Mutating a minibinder against a HicB family antitoxin

The target is a type II toxin-antitoxin system HicB family antitoxin from Pseudomonadota.

Target sequence: MNTFEYAVALTPDEEGGFVVTCRDLPQLVTQGEDVADALREAADAMDEVFAAYMKGRLSFPIPSRVRAGEYPVSPPAETVAKAALYVAMREADISNVQLAARLGVDEKEVRRLLDPHYASKLPRIAQAVAALGKRLVISLDAATLESAKPPVSKARRVVRV

Starting binder sequence: MTREEVRRTLEEIERLAREERQEEAFELSQELMVELIRNPELLEEFLGKGGVFHKFKVKKGYYVMKVKRKGKKYSAIVAPTSRRRRR

Backbone model:
């Protein structure tokens, strides 16, 4: 099961803030002023990466486990739903034209369902997923980052056995 | 990092991409972009219209490296695109 939630690494920058990278999506490089901003920028950049994957007909990687010091990030929920539809189509080897025929709609409507820059209603995405023999499942999880003290220089601590 | 090092790295990215070693090309592109977003003056020397940093043809379309300005910060993305339609 692909959650479309990918681990990002935040690397402190000499000038302050963070550079953001993603091991599973090497196409993603962005920056943020602090941790909260970096995670917002990561999600925004990930939205663009997802659009590029679908347009370029690439296979989405299986998300790696989140390591210590990394953060789980996903693009907006609508984009995740569209990515799920895209994956379902690839698994079924179904083209835009073929899906449009199943749904009784114009191929343009399917292209819109697969375009993160085009607003689509969740029932329409779910209907398309259902036509491929899949179900769109929504779950709720805790927010990635709670309010936390800004990072400051910290004395190293020695842990004894 | 120098301008010539950037050009050499882009040539290697092109070679990897054309050899269909896509993952290696993406990883090298990421390494380059991390270095360049920390060096805005050098990054801006290569940045073209529409935020295109580098673009070249591959077997099934184009390999495109784009950069978006976000105030004083940058966001970069690398992705293949399908073959261009005639305009």
């Amino acid at each position: 099961m692909n959650t479309f939630e990918y681990a990002v690494a935040l690397t402190p920058d000499e000038e302050g803030g963070f550079v953001v990278t993603c091991r599973d999506l090497p196409q993603l490089v962005t920056q943020g002023e602090d941790v909260a901003d970096a995670l917002r920028e990561a999600a925004d950049a990930m939205d663009e990466v997802f659009a590029a994957y679908m347009k370029g007909r690439l296979s989405f990687p299986i998300p790696s486990r989140v390591r210590a010091g990394e953060y789980p990030v996903s693009p907006p929920a609508e984009t995740v739903a569209k990515a799920a539809l895209y994956v379902a189509m690839r698994e079924a080897d179904i083209s835009n034209v073929q899906l449009a025929a199943r749904l009784g709609v114009d191929e343009k409507e399917v292209r819109r369902l697969l375009d993160p820059h085009y607003a689509s209603k969740l029932p329409r995405i779910a209907q398309a997923v259902a036509a491929l023999g899949k179900r769109l499942v929504i779950s709720l999880d805790a927010a990635t980052l709670e309010s936390a003290k800004p990072p400051v220089s910290k004395a190293r601590r020695v842990v004894r056995v | 990092m120098t301008r010539e090092e950037v050009r050499r790295t882009l040539e290697e990215i092109e070679r990897l991409a054309r050899e269909e070693r896509q993952e290696e090309a993406f990883e090298l592109s990421q390494e380059l972009m991390v270095e360049l977003i920390r060096n805005p003056e050098l990054l801006e020397e290569f940045l073209g219209k529409g935020g295109v940093f580098h673009k070249f043809k591959v077997k099934k379309g184009y390999y495109v490296m784009k950069v978006k300005r976000k105030g004083k910060k940058y966001s970069a993305i690398v992705a293949p695109t399908s073959r261009r339609r005639r305009r």

Every structure and effect described here is a prediction, and none rests on a binding measurement.

What does K73→R do on the binder's third strand, where the lysine lies against target Q31? The mutant ranks about level with the starting binder, which remains the parent sequence. Arginine extends the contact to target G32 and E33, with no evident benefit in this setting.

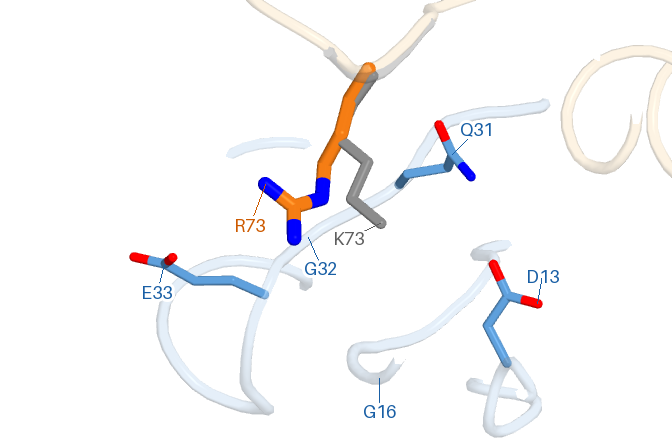
K73→R, with the old side chain in gray, the new one in orange and target residues, including Q31, G32 and E33, in blue. The close-ups each come from a single predicted structure, whose polar contacts are dashed; some don't hold up in repeat predictions, and the text doesn't count them.

On the binder's second helix, I37 touches target V19 and Q31 and R38 forms a salt bridge with target D13, while third-strand A76 pairs its backbone with target V29. How does I37→F + R38→H + A76→W fare? It is predicted to impair binding and is dropped. F37 covers target V29, T30 and Q31, H38 hydrogen bonds to target D13, and W76 adds contact with target Q27. Losing the salt bridge may matter, as may a lost bond from binder Q30 to the target C22 backbone, but no mutation can be singled out.

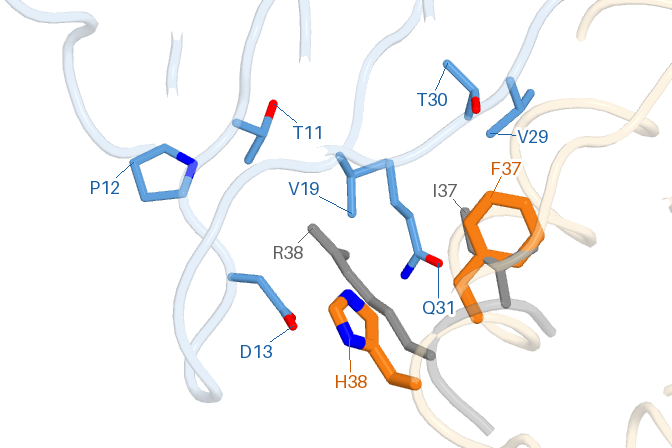
I37→F and R38→H beside target D13, V19, V29, T30 and Q31.

Binder Q30, on the second helix, nestles among target T21, P26 and V29 and hydrogen bonds to the backbone of C22 and P26. What follows from Q30→V? The mutation is computed to be unfavorable. Valine keeps only the contact with target P26, and binder M33 loses touch with target V29. A short, nonpolar side chain probably cannot stand in for an amide that reaches the target's backbone.

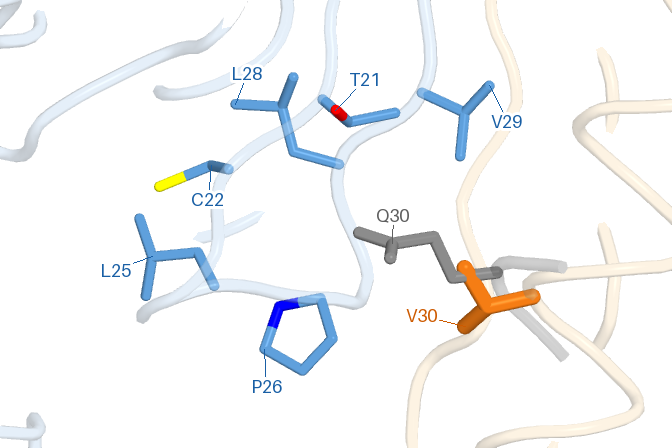
Q30→V among target T21, C22, P26 and V29.

What happens when I37→T replaces the binder isoleucine resting on target V19 and Q31? The mutant ranks lower than the parent sequence. Threonine still meets target Q31 but no longer V19, suggesting that this patch prefers a larger, more hydrophobic partner.

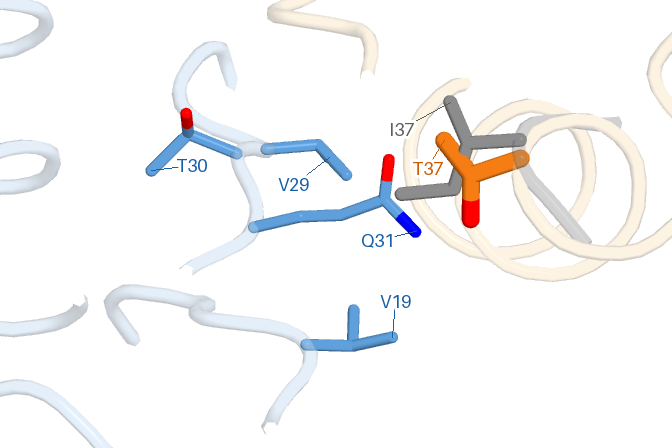
I37→T near target V19 and Q31.

In the binder's third strand, I77 sits against target E48 and V49, and A79 just grazes target A52. What is the effect of I77→A + A79→M? The pair is predicted to diminish binding sharply. M79 settles against target A52, but A77 only brushes target Q27 and V49, and binder F26 parts from Q27. Lost packing against the target helix is a plausible cause, though the methionine could contribute.

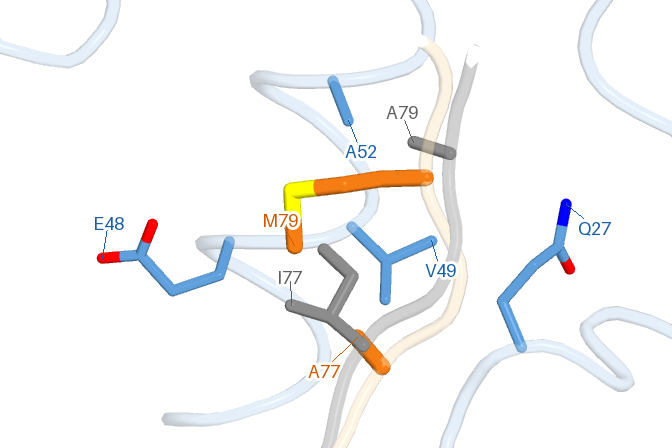
I77→A and A79→M with target Q27, E48, V49 and A52.

Binder M33, on the second helix, leans on target V29. How does M33→E compare? It is computed to be strongly unfavorable. No reliable bound arrangement emerges, so the new contacts are unknown. The likely problem is the cost of stripping water from a charged carboxylate to set it against a valine.

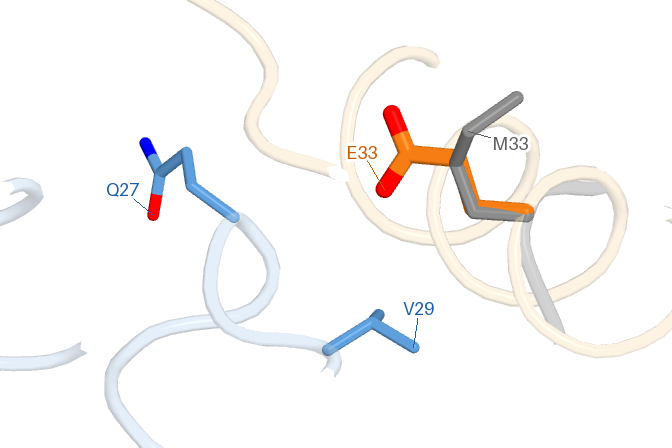
M33→E beside target Q27 and V29.

Binder F26, on the second helix, contacts target P26 and Q27; second-strand K70 forms salt bridges with target E41 and D44; and third-strand P80 touches target L58. Where does F26→T + K70→Q + P80→W rank? It ranks lower. T26 keeps the same neighbors, Q70 hydrogen bonds to target E41, and W80 lies against target A52, while binder Y74 loses its backbone pairing with target Q31. Removing a positive charge beside acidic residues may explain part of this combined result.

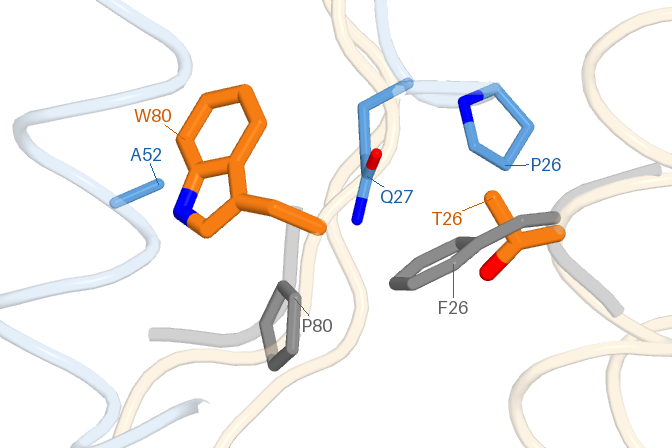
P80→W and F26→T near target P26, Q27 and A52, with the old binder laid onto the new pose.

What comes of F26→Q + Q30→W + K73→N, which replaces the binder's ring on target P26 and Q27, its amide bonded to the target C22 and P26 backbone, and its lysine on target Q31? The combination is predicted to impair binding severely, and the binder cannot be placed with confidence. Tryptophan may be too bulky for the glutamine's niche, but its effect is not isolated.

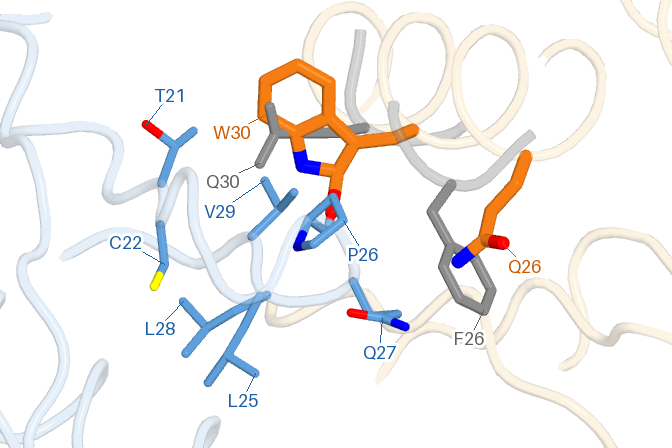
Q30→W and F26→Q with target T21, C22, P26, Q27 and V29.

Binder V34, on the second helix, touches target V19 and V29, while binder I77 touches target E48 and V49. How does V34→Y + I77→L turn out? This mutant ranks far lower, with no dependable placement to explain why. Tyrosine might crowd the target's strands, or leucine's different branching might fit the target helix poorly.

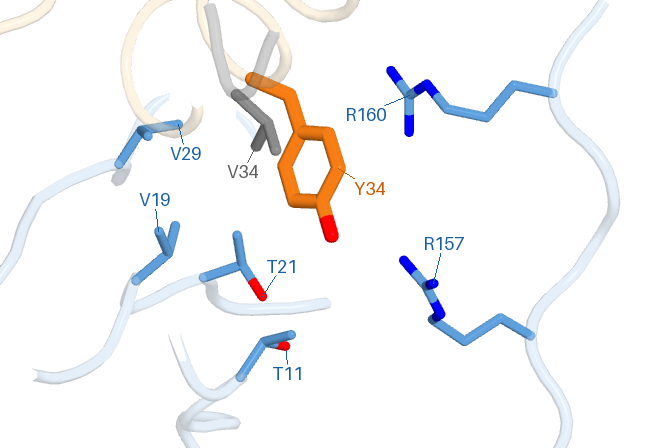
V34→Y near target T11, V19, T21 and V29.

What does Q30→F do alone, exchanging the binder's hydrogen bonds to target C22 and P26 for an aromatic ring? It is predicted to diminish binding greatly, leaving the bound position uncertain. Together with the valine and tryptophan mutants, this suggests that the site needs a slender polar side chain and tolerates bulk especially badly.

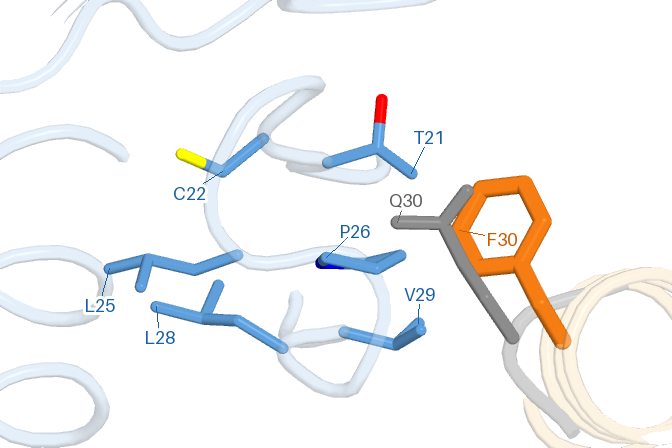
Q30→F among target T21, C22, P26, L28 and V29.

Binder Y74, in the third strand, hydrogen bonds to target Q31 through its backbone. What is the result of Y74→I? The mutation is computed to be unfavorable. I74 still bonds to target Q31, but the backbone-to-backbone pairing disappears, and binder I37 loses target V19 and Q31. New salt bridges from binder K73 to target D37 and E41 apparently do not compensate. The tyrosine may help hold the binder's strand and helix in position.

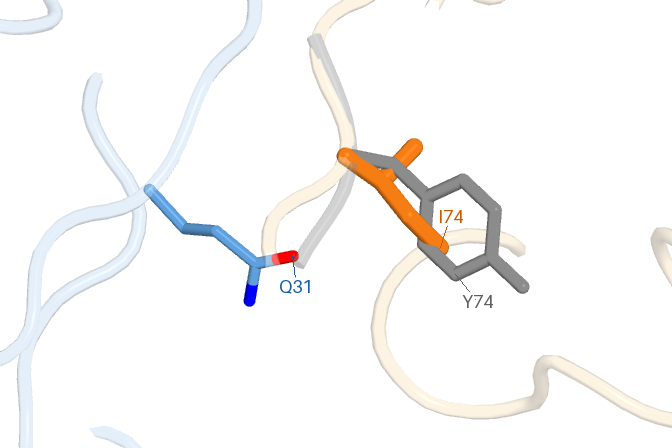
Y74→I next to target Q31.

Binder I37 touches target V19 and Q31, while in the third strand S75 hydrogen bonds to target T30 and V78 rests on target Q27. What does I37→F + S75→T + V78→S bring? It is predicted to improve binding and becomes the parent sequence. F37 spreads over target V29, T30 and Q31, T75 adds packing to the hydrogen bond with target T30, and S78 pairs its backbone with target Q27. Binder Q30 gains a bond to the target L28 backbone, though binder K70 loses its salt bridge to target D44. Longer, snugger strand pairing may be the reason, but the credit belongs to the set, particularly as F37 also appears in an earlier, lower-ranked mutant.

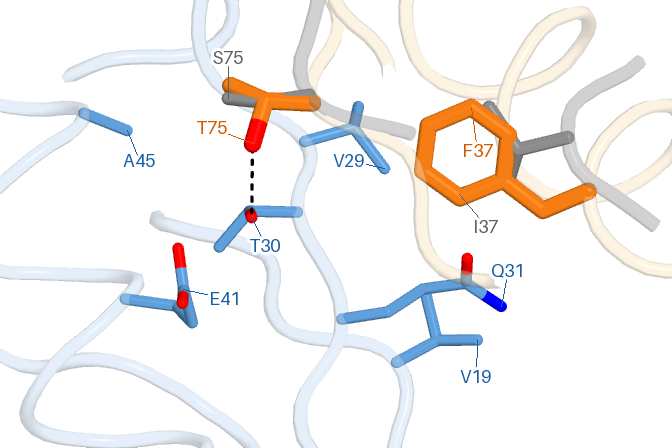
I37→F and S75→T with target V19, V29, T30 and Q31.

Binder E23, on the second helix, has no lasting target contact, while K73 now touches target Q31 and E33 and forms a salt bridge with D13. How does E23→Q + K73→R perform? The pair is computed to be favorable, and both mutations are carried forward. Q23 meets target P26, and R73 keeps the lysine's partners while adding contact and a backbone hydrogen bond with target G32. Binder Q30 loses its bond to target L28. Since K73→R alone makes little difference in the starting binder, the gain may come from Q23 or from arginine's altered surroundings.

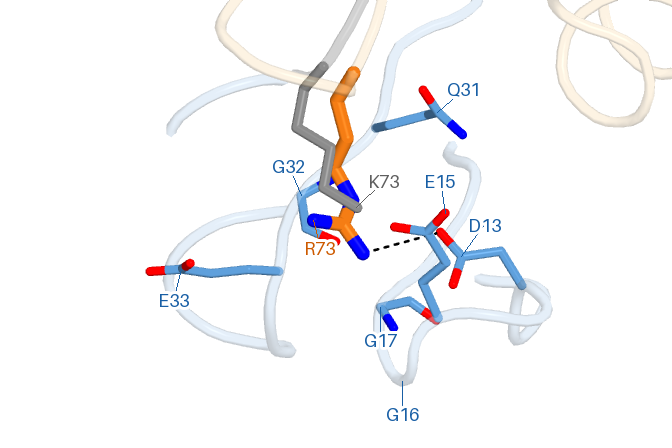
K73→R near target D13, Q31, G32 and E33.

What about P80→L, at the third-strand binder proline that touches target L58? It is predicted to boost binding and joins the parent sequence. Leucine makes no persistent target contact, so its own interactions do not explain the gain. Binder Q30 does regain its bond to the target L28 backbone, perhaps because removing proline's backbone constraint lets the binder settle differently.

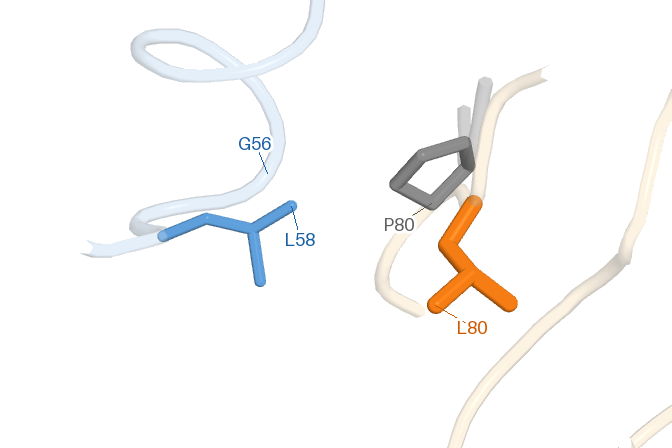
P80→L with target G56 and L58.

Binder M33 touches target V29, F37 covers target V29 through Q31, and Y74 pairs its backbone with target Q31. Where does M33→I + F37→V + Y74→S land? It ranks far lower than the parent sequence. The binder shifts, none of the new residues holds a stable target contact, and binder R73 loses its salt bridge to target D13. Shortening these side chains together probably removes much of the surface that seats the binder.

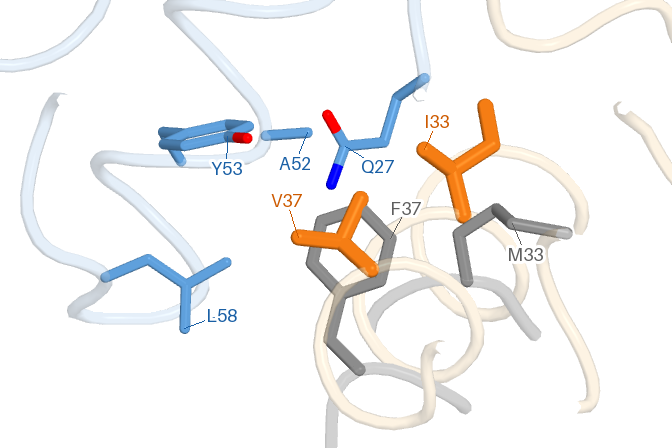
F37→V and M33→I with target Q27, A52, Y53 and L58, the old binder being laid onto the new pose.

Binder Q30 now bonds to the backbone of target C22 and L28, while binder Y74 and S78 pair with target Q31 and Q27. What follows from Q30→Y + Y74→S + S78→N? The mutant is computed to be highly unfavorable, and its position on the target is unresolved. That fits the other aromatic replacements of Q30, although the strand mutations may share responsibility.

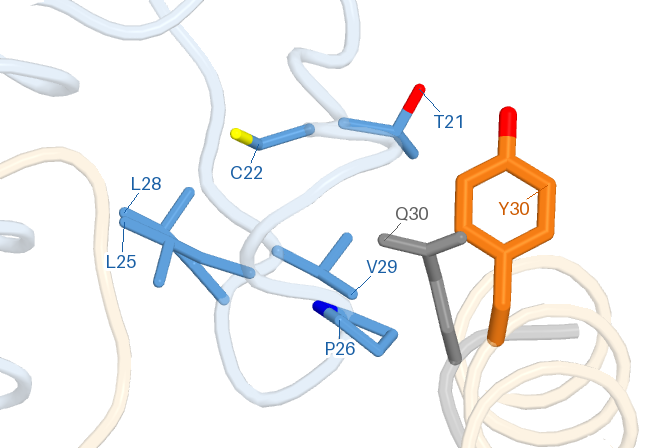
Q30→Y near target T21, C22, P26 and L28, with the mutant laid onto the earlier design's pose.

Binder K70 lies along target E41 and forms a salt bridge with it. What does K70→G do? It is predicted to impair binding heavily, and no trustworthy complex results. Glycine removes the charge and may also loosen the binder's second strand, which could explain why the earlier mutant containing K70→Q suffers less.

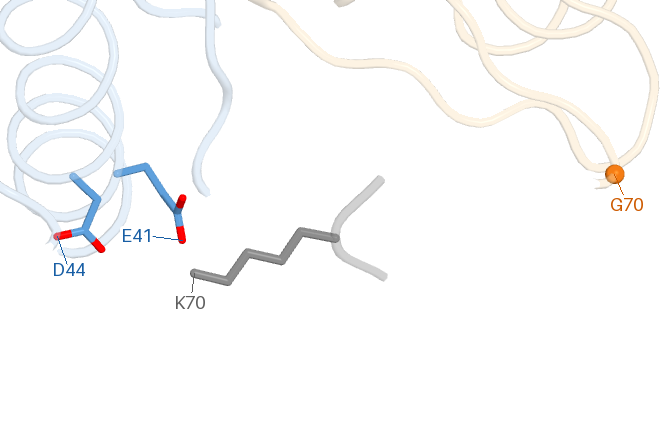
K70→G beside target E41 and D44, with the mutant laid onto the earlier design's pose.

Binder R38 now only skims target T11, and binder R86, in a loop, only skims target R57. How does R38→F + R86→I compare? It ranks about the same, so the parent sequence stays. F38 contacts target T11, D13, V19, R156 and V158, and binder E35 gains a salt bridge to target R156, while I86 has no regular partner. These gains may be offset as binder R73 loses its salt bridge to target D13 and binder K70 its packing against target E41.

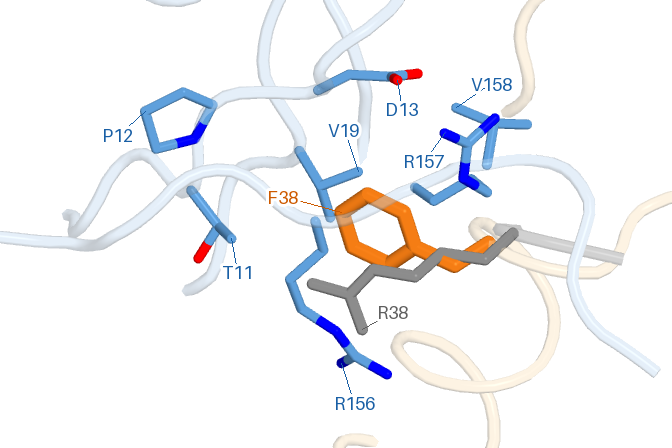
R38→F among target T11, D13, V19, R156 and V158.

The best design overall carries E23→Q + I37→F + K73→R + S75→T + V78→S + P80→L. It ranks far higher than the starting binder, and its interface is predicted with confidence.

Final binder sequence: MTREEVRRTLEEIERLAREERQQEAFELSQELMVELFRNPELLEEFLGKGGVFHKFKVKKGYYVMKVKRKGKRYTAISALTSRRRRR

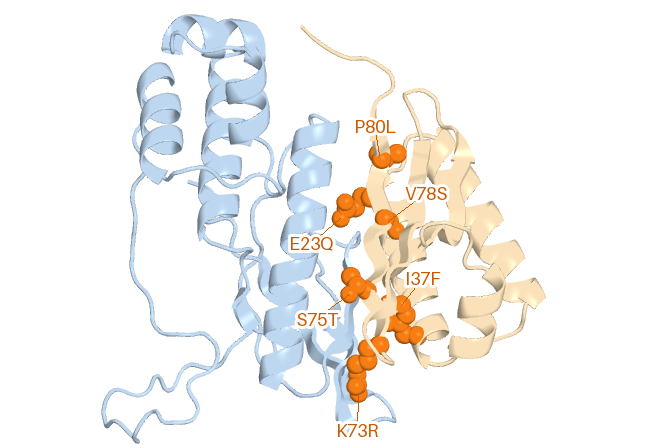
The final complex, with the target in pale blue, the binder in pale orange and side chains that differ from the start as orange spheres.

The predictions favor a binder that lays a strand alongside target Q27 to Q31 and covers the same stretch with a helix. On that strand, binder Y74, A76 and S78 supply backbone pairing, with tyrosine preferred over isoleucine at 74. A small hydroxyl side chain at 75 suits target T30, and isoleucine at 77 fits against target A45, E48 and V49. Leucine is favored over proline at 80, apparently indirectly.

On the binder's helix, the predictions favor glutamine at 30 to reach the backbone of target C22 and L28, methionine at 33 against target V29, and a large hydrophobic side chain at 37. Binder Q23, F26 and E27 gather around target P26. Elsewhere, positive side chains at binder positions 70 and 73 complement target E41 and D13.

The clearest things to avoid are valine or an aromatic ring at binder position 30, a negative charge at 33, a small polar residue at 37 and glycine at 70. Replacing I77 also looks risky, though that evidence comes only from combined mutations.